The target is an alpha/beta hydrolase from Bacteroidota, possibly a single domain of it.

Target sequence: MKIIQHPSGDDFIAEIIGEGLIIQSEEEAKNLLMTIRFEGSDRLILYQKNITADFFDLSTKLAGNVLQHFSNFRAQLAIVGSFENIVSQSLQDFIYESNKGKRVYFAESLDEALKALS

The binder is a 123-residue nanobody that starts as: QVQLVESGGGLAQAGGSLRLSCAASGRTFDIEVMAWFRQPPGKEREFVAAGYWSSGTTYYADSVKGRFTISRDNAKNTVYLQMNSLKPEDTAVYYCAARLPPRGGRTIGPTYWGQGTQVTVSS

Co-folded model of the target and the binder:
């Protein structure tokens, strides 16, 4: 796992780079959040390919649980991936509502994610 | 400034136990959270455990959950890491870290690090 720091304001946005699944559980998401916060940032970018598919299945409650930890720490998350061809209506509705707020931002590019977290 | 001094490292056998201490001094009244990180040989520093000072909320890396326990002594401004059921993979330099509350309009405060204490677990 590698962390790319994108200067923004008085700190940075942390882009998480890695092979395979980085987030497979609520616990791994909490550990990553703690790591980034001790490195000096509360704003994270993750790639969809590095997150277990269970996150995107809302019935597992994984997304809700992970995002509650981010909210508790006033941390922001953007997820970069492809979200235009989602079959699940519940996921489509969740993404639509999420992108209107500040809980999590679903982005189609790194540039979009960086703008959303600025 | 906050100064952190780790102690309690050393050599242990697999299956054994060690207790690390991290004593904080200086402007300690503002410490929000204290944490342990470790750096295994040839690897990047990784998160081990954290404890929020006022709430008592704790967090653990999956690799140590159930084996390691973070605790504190408020009177001494000291945090401990009780390491049980040690494995050779726990061999690392262990660093204490403290984070202070954010300043200005920021959401994260400054972080201070100790010098580290070596833990070596032989098979």

The target's site combines a helical surface, including M34, R37, F38 and F73, with loops carrying the acidic D10, D11 and D42. The nanobody meets it with its framework and its three binding loops, CDR1 to CDR3. Numbering runs sequentially along each chain and follows no antibody scheme. Every substitution is in the binder, and target residues are marked as such. All binding verdicts here are computed from predicted structures, with nothing measured.

V33 in CDR1 rests against target F38. What would you expect V33→A to do to the strength of binding, if anything?

Prediction: Probably strengthen it. Alanine only grazes target F38, so added contact does not explain the gain; a smaller side chain may let the ring settle better among its other neighbours. This design becomes the current lead.

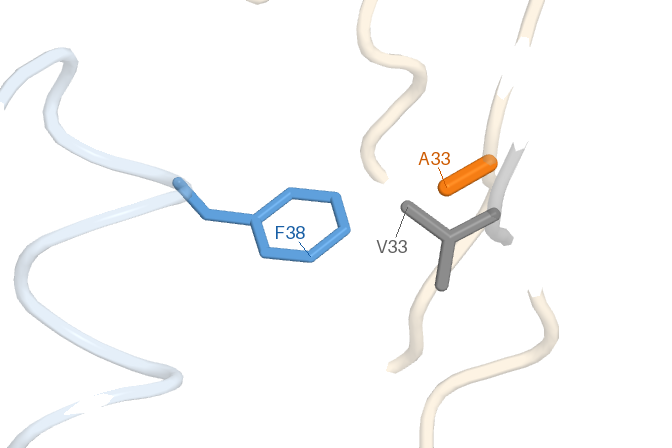
V33→A beside target F38, with the old side chain in gray, the new one in orange and the target in blue. Only one of the repeated predictions is pictured each time, with dashes for its possible hydrogen bonds; the discussion ignores those that don't recur across predictions.

A35 in CDR1 touches target F38, Y52 in CDR2 touches target F73, and T107 in CDR3 hydrogen-bonds to target D42. You need a binder at least as good as the current lead. Does A35→Y with Y52→M and T107→Y clear that bar?

Prediction: No, it falls far short. No reliable binding arrangement emerges. Tyrosine at 35 may crowd target F38, but the three substitutions cannot be separated.

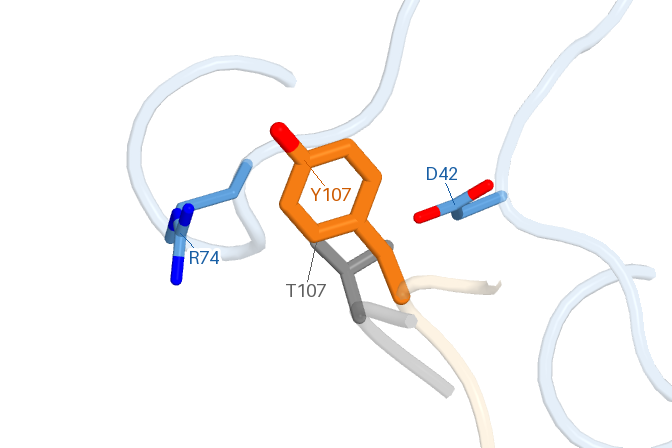
T107→Y near target D42 and R74, with the variant overlaid on the earlier pose.

In CDR3, R106 touches target D10 and hydrogen-bonds to its backbone, while I108 lies against target R37, G40 and S41. What happens to binding with R106→K and I108→E, plus A35→Y beside target F38?

Prediction: It gets much weaker. The nanobody cannot be placed with confidence. Bulk at 35 is again a suspect, and glutamate at 108 could be repelled by the target's acidic loops.

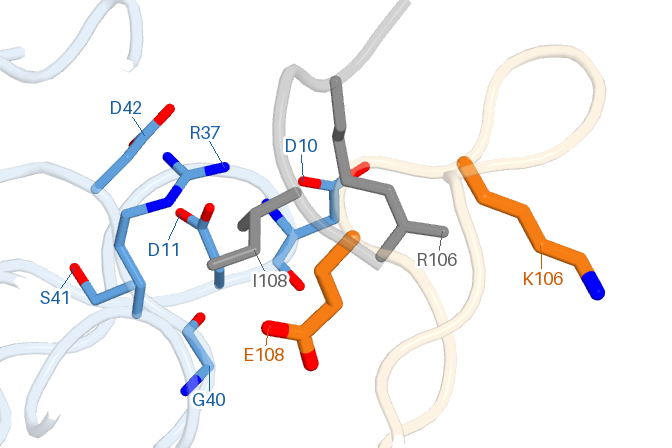
I108→E and R106→K overlaid on the earlier pose, near target D10, D11, R37 and D42.

Does R106→Q alone, replacing the arginine that contacts target D10, compromise binding?

Prediction: Yes, binding is compromised. Glutamine loses the hydrogen bond and hardly reaches target D10, and a new bond from the Y60 backbone to target N31 does not compensate. A long, positive side chain probably suits this acidic loop better.

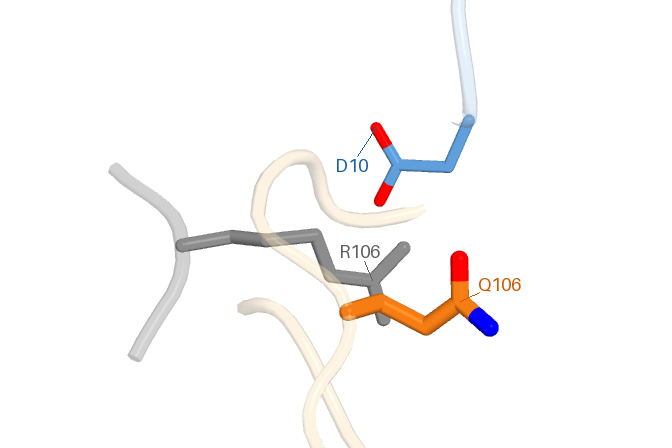
R106→Q beside target D10, with the old binder overlaid on the new pose.

I108 sits against target R37, G40 and S41. Does I108→V raise binding?

Prediction: It doesn't; binding is flat. Valine, one carbon smaller, meets target G40, S41 and D42, apparently trading one contact for another of similar worth. The current lead keeps isoleucine.

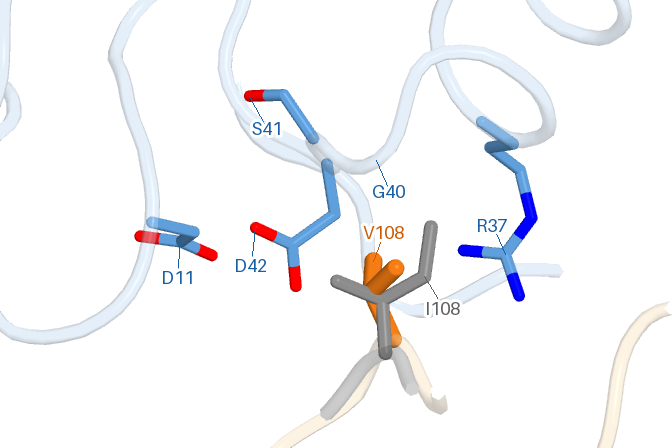
I108→V among target D11, R37, G40, S41 and D42.

A35 and the CDR3 residue T111 both touch target F38, and T111 also hydrogen-bonds to its backbone. Is A35→F with T111→I affinity-enhancing, affinity-reducing or affinity-neutral?

Prediction: Strongly affinity-reducing. The modelled complex is too uncertain to yield contacts. Isoleucine lacks threonine's hydrogen-bonding hydroxyl, and phenylalanine may overfill the space at 35; either could be responsible.

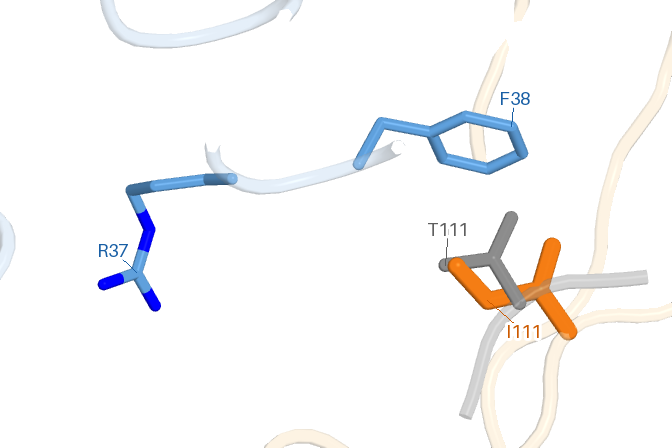
T111→I beside target R37 and F38.

T107 hydrogen-bonds to target D42, and I108 contacts target R37, G40 and S41. Is a design with T107→S and I108→L at least as good as the current lead?

Prediction: Yes, it matches it. Serine bonds to target D11 and D42, and leucine lies against target S41 and D42. Elsewhere, the Y60 backbone gains a bond to target K30, while Y59 loses contact with target K30 and M34. Gains and losses seem to cancel, and neither substitution is kept.

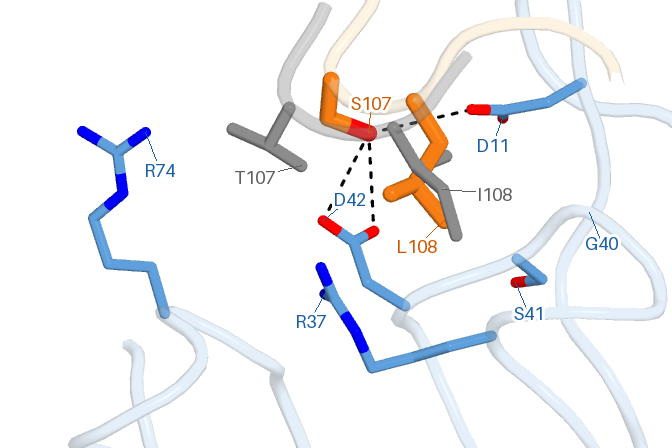
I108→L and T107→S near target D11, R37, S41 and D42.

R103 in CDR3 has no lasting contact with the target. What happens to binding if we go with R103→E?

Prediction: Nothing really; it is roughly unchanged. Glutamate finds no partner either, which probably explains why reversing the charge matters so little. The current lead stands.

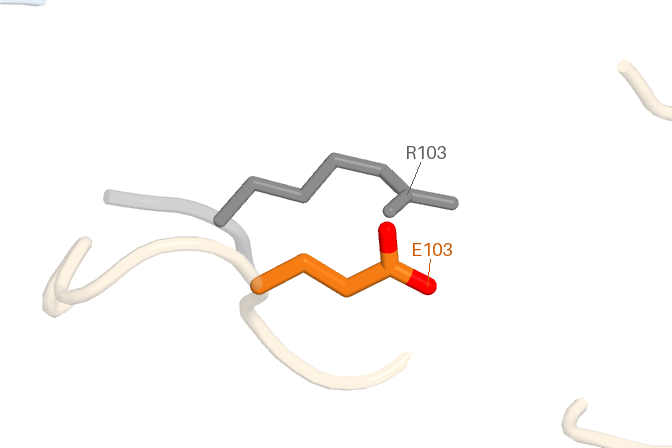
R103→E, with no target residue near enough to draw.

The binder's M34, in CDR1, just brushes target F38, and T107 hydrogen-bonds to target D42. Do M34→S and T107→R together compromise binding?

Prediction: They don't; they strengthen it. S34 remains marginal to the interface, while R107 lies along target D42 and R43 and forms a salt bridge with the aspartate. That pairing plausibly outweighs repulsion from target R43, although a contribution from S34 cannot be excluded. Both substitutions enter the current lead.

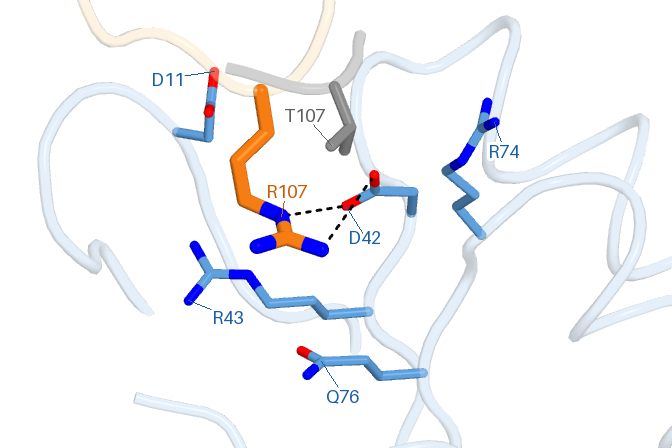
T107→R among target D11, D42, R43, R74 and Q76.

Y52 leans on target F73. Does Y52→F raise binding?

Prediction: It doesn't; binding stays level. Phenylalanine touches target M34 and F73, suggesting that the ring does most of the work in this design. Tyrosine stays.

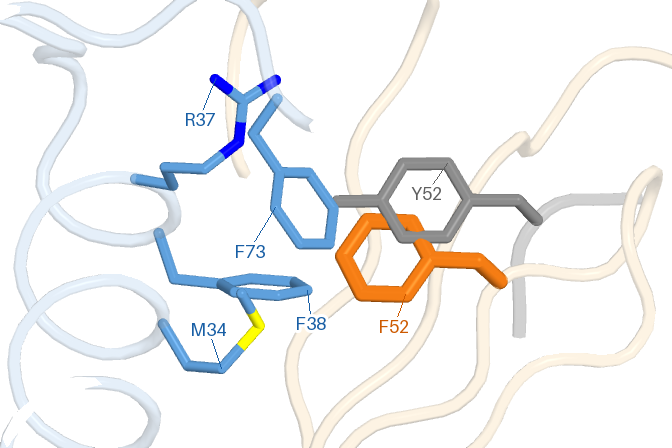
Y52→F near target M34, R37, F38 and F73.

R99 in CDR3 sits near the similarly charged target R37, R106 touches target D10, and I108 meets target R37, G40 and S41. How would you categorise R99→K with R106→Q and I108→V: affinity-enhancing, affinity-reducing or affinity-neutral?

Prediction: Affinity-enhancing. K99 hydrogen-bonds to the backbone of target R37 and rests on target F38. Q106 hardly reaches target D10, V108 covers target G40, S41 and D42, and K65 is no longer close to the positive target K30. Since R106→Q alone hurts an earlier lead and I108→V is neutral there, lysine is the likeliest source of the gain, though it is not tested alone. All three are carried forward.

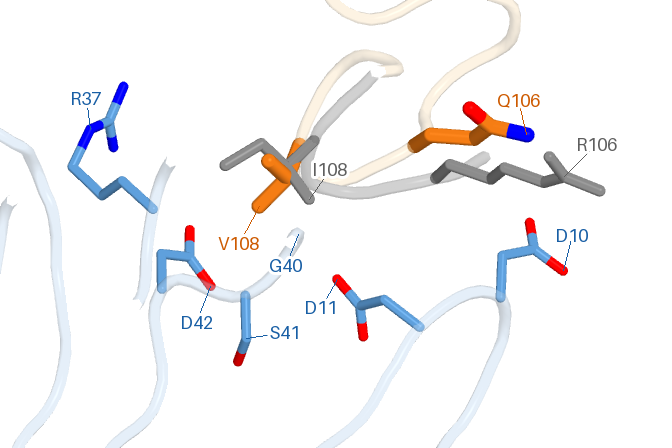
I108→V and R106→Q near target D10, R37, G40, S41 and D42.

R103 still has no regular partner on the target. What would you expect R103→S to do to binding?

Prediction: Probably nothing. Serine also stays out of the interface, and K65 comes near target K30 again without evident cost. The substitution is not adopted.

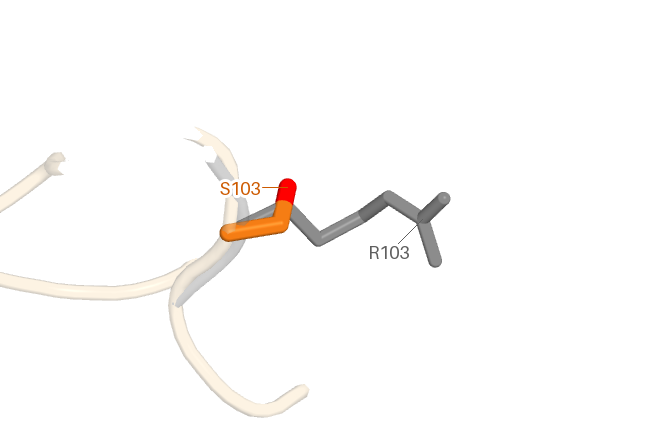
R103→S, with no target residue within drawing range.

In CDR2, A50 grazes target F38 and T58 makes no consistent contact. T111 touches target F38 and bonds to its backbone. Does a design with A50→M, T58→P and T111→A at least equal the current lead?

Prediction: No, it falls far below it. The nanobody shifts, with M50 against target N31, M34 and F38, P58 still out of contact, and A111 lacking the backbone bond. Y52 loses its hold on target R37 and F73, and K65 loses its salt bridge to target E27. Added bulk, a constrained backbone and a missing hydroxyl could each contribute.

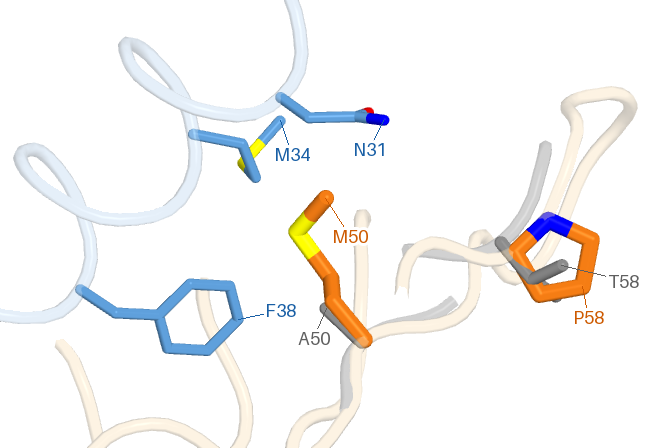
A50→M and T58→P with target N31, M34 and F38, the old binder overlaid on the new pose.

Y52 touches target M34 and F73 and hydrogen-bonds to target R37, while V108 covers target G40, S41 and D42. What happens to binding with Y52→W and V108→T?

Prediction: It gets weaker. Tryptophan reaches target M34, F38 and F73 but loses the hydrogen bond, and threonine only skims target D11, G40 and S41. The cost may come from the larger ring, from the looser fit of a polar residue at 108, or from both.

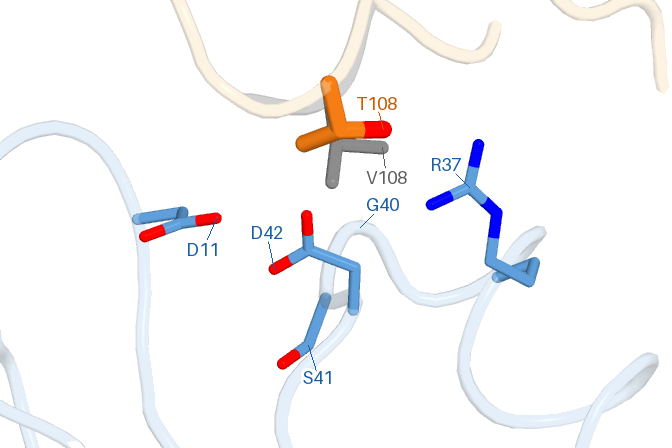
V108→T near target D11, R37, G40, S41 and D42.

A50 makes only glancing contact with target F38. Does A50→M on its own compromise binding?

Prediction: Yes, severely. Methionine contacts target M34, F38 and F73, but T111 loses its bond to the backbone of target F38. The longer side chain probably disturbs how that residue is seated, so more hydrophobic contact need not mean a better fit.

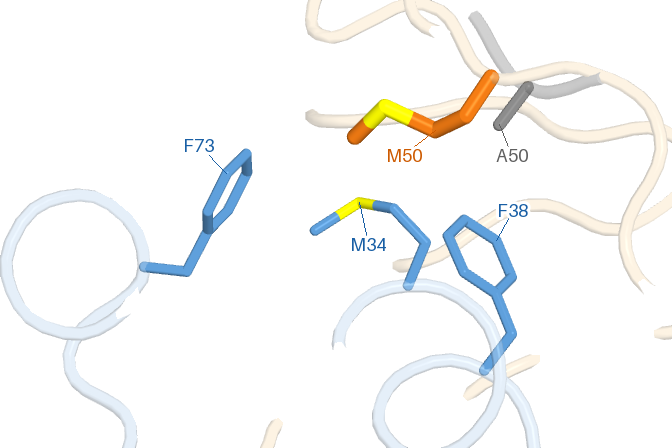
A50→M beside target M34, F38 and F73.

Neither F29 in CDR1 nor T58 keeps up contact with the target, and A50 lightly meets target F38. Does combining F29→S, A50→M and T58→P raise binding?

Prediction: It doesn't; it lowers it. M50 presses on target F38 and F73, while S29 and P58 find no partners. Binder F37 gains contact with target M34, and hydrogen bonds form from the F47 backbone to target N31 and from Y59 to target H69. However, Y52 lets go of target R37 and F73, and K65 of target E27, which may outweigh those gains. The contacts leave it unclear why the drop is smaller than with A50→M alone.

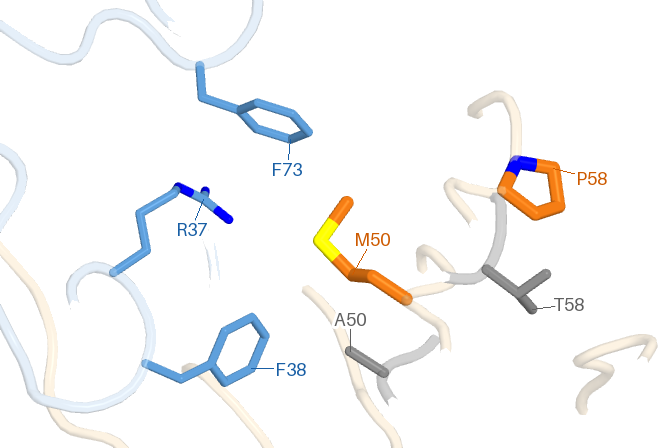
A50→M and T58→P with target R37, F38 and F73.

T58 has no stable partner on the target. Is T58→P by itself affinity-enhancing, affinity-reducing or affinity-neutral?

Prediction: Affinity-reducing. Proline has no partner either, so contacts do not explain the loss. It restricts the backbone and removes an amide hydrogen, which may distort the strand carrying the neighbouring Y59.

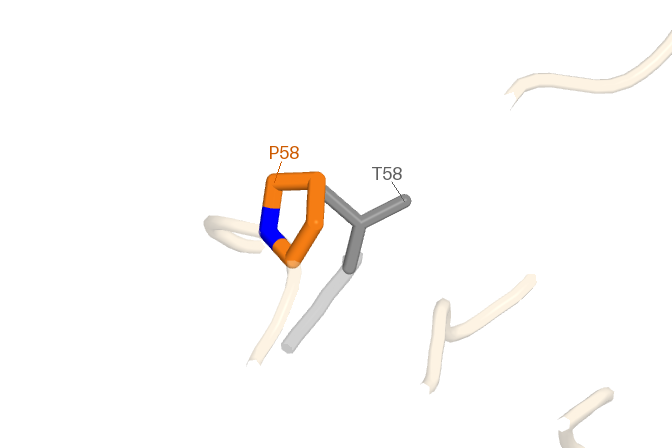
T58→P, with no target residue close enough to show.

Y59 in CDR2 rests on target M34 and F73. R107 touches target D11, D42 and R43, with a salt bridge to target D42 and a hydrogen bond to target Q76. What would you expect Y59→F with R107→S to do to binding?

Prediction: Probably weaken it a great deal. F59 keeps both contacts and adds target K30, whereas S107 offers only a hydrogen bond to target D11. Losing the arginine's interactions is the likelier cause, although Y59→F is not tested separately.

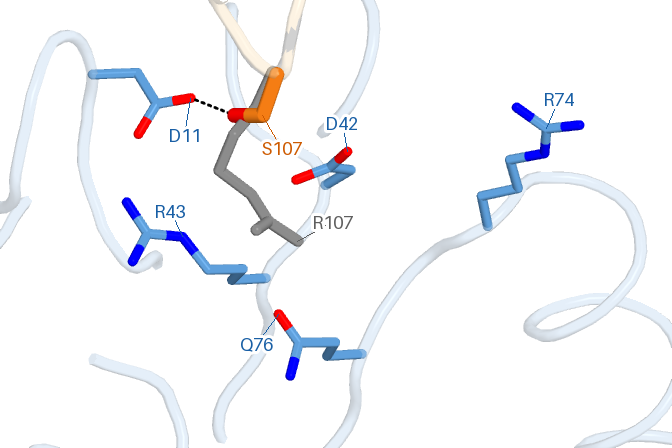
R107→S among target D11, D42, R43, R74 and Q76.

The best design overall carries V33→A, M34→S, R99→K, R106→Q, T107→R and I108→V. It is predicted to bind far better than the starting nanobody, with moderate confidence in the modelled interface.

Final sequence: QVQLVESGGGLAQAGGSLRLSCAASGRTFDIEASAWFRQPPGKEREFVAAGYWSSGTTYYADSVKGRFTISRDNAKNTVYLQMNSLKPEDTAVYYCAAKLPPRGGQRVGPTYWGQGTQVTVSS

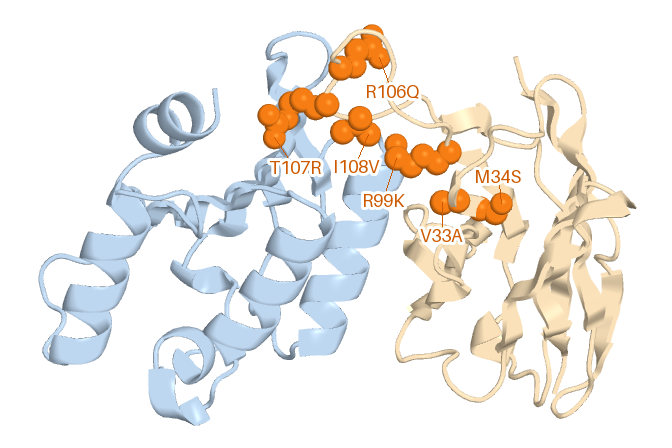
The whole final complex, with the target in pale blue, the binder in pale orange and the side chains that differ from the start as orange spheres.

The predictions favor a binder that surrounds target F38 without crowding it. Binder A35, F37, A97, K99, T111 and W113 enclose that ring, with K99 and T111 also hydrogen-bonding to the target backbone. Alanine is preferred to valine at 33 and to methionine at 50. Alongside, the aromatic F47, Y52 and Y59 cover target M34, and the two tyrosines also reach target F73; phenylalanine is tolerated at 52.

At the acidic loops, the predictions favor arginine at 107, paired with target D42, and an aliphatic residue such as valine or isoleucine at 108. Arginine beats glutamine at 106 when compared alone, although the best design carries glutamine. Framework R45 and K65 add salt bridges to target E39 and E27, respectively, while position 103 is indifferent to the substitutions tried.

The clearest things to avoid are methionine at 50 and proline at 58, each predicted to weaken binding by itself. Aromatic residues at 35, polar or acidic residues at 108 and loss of the hydroxyl at 111 also look unfavorable, though that evidence comes only from combined substitutions.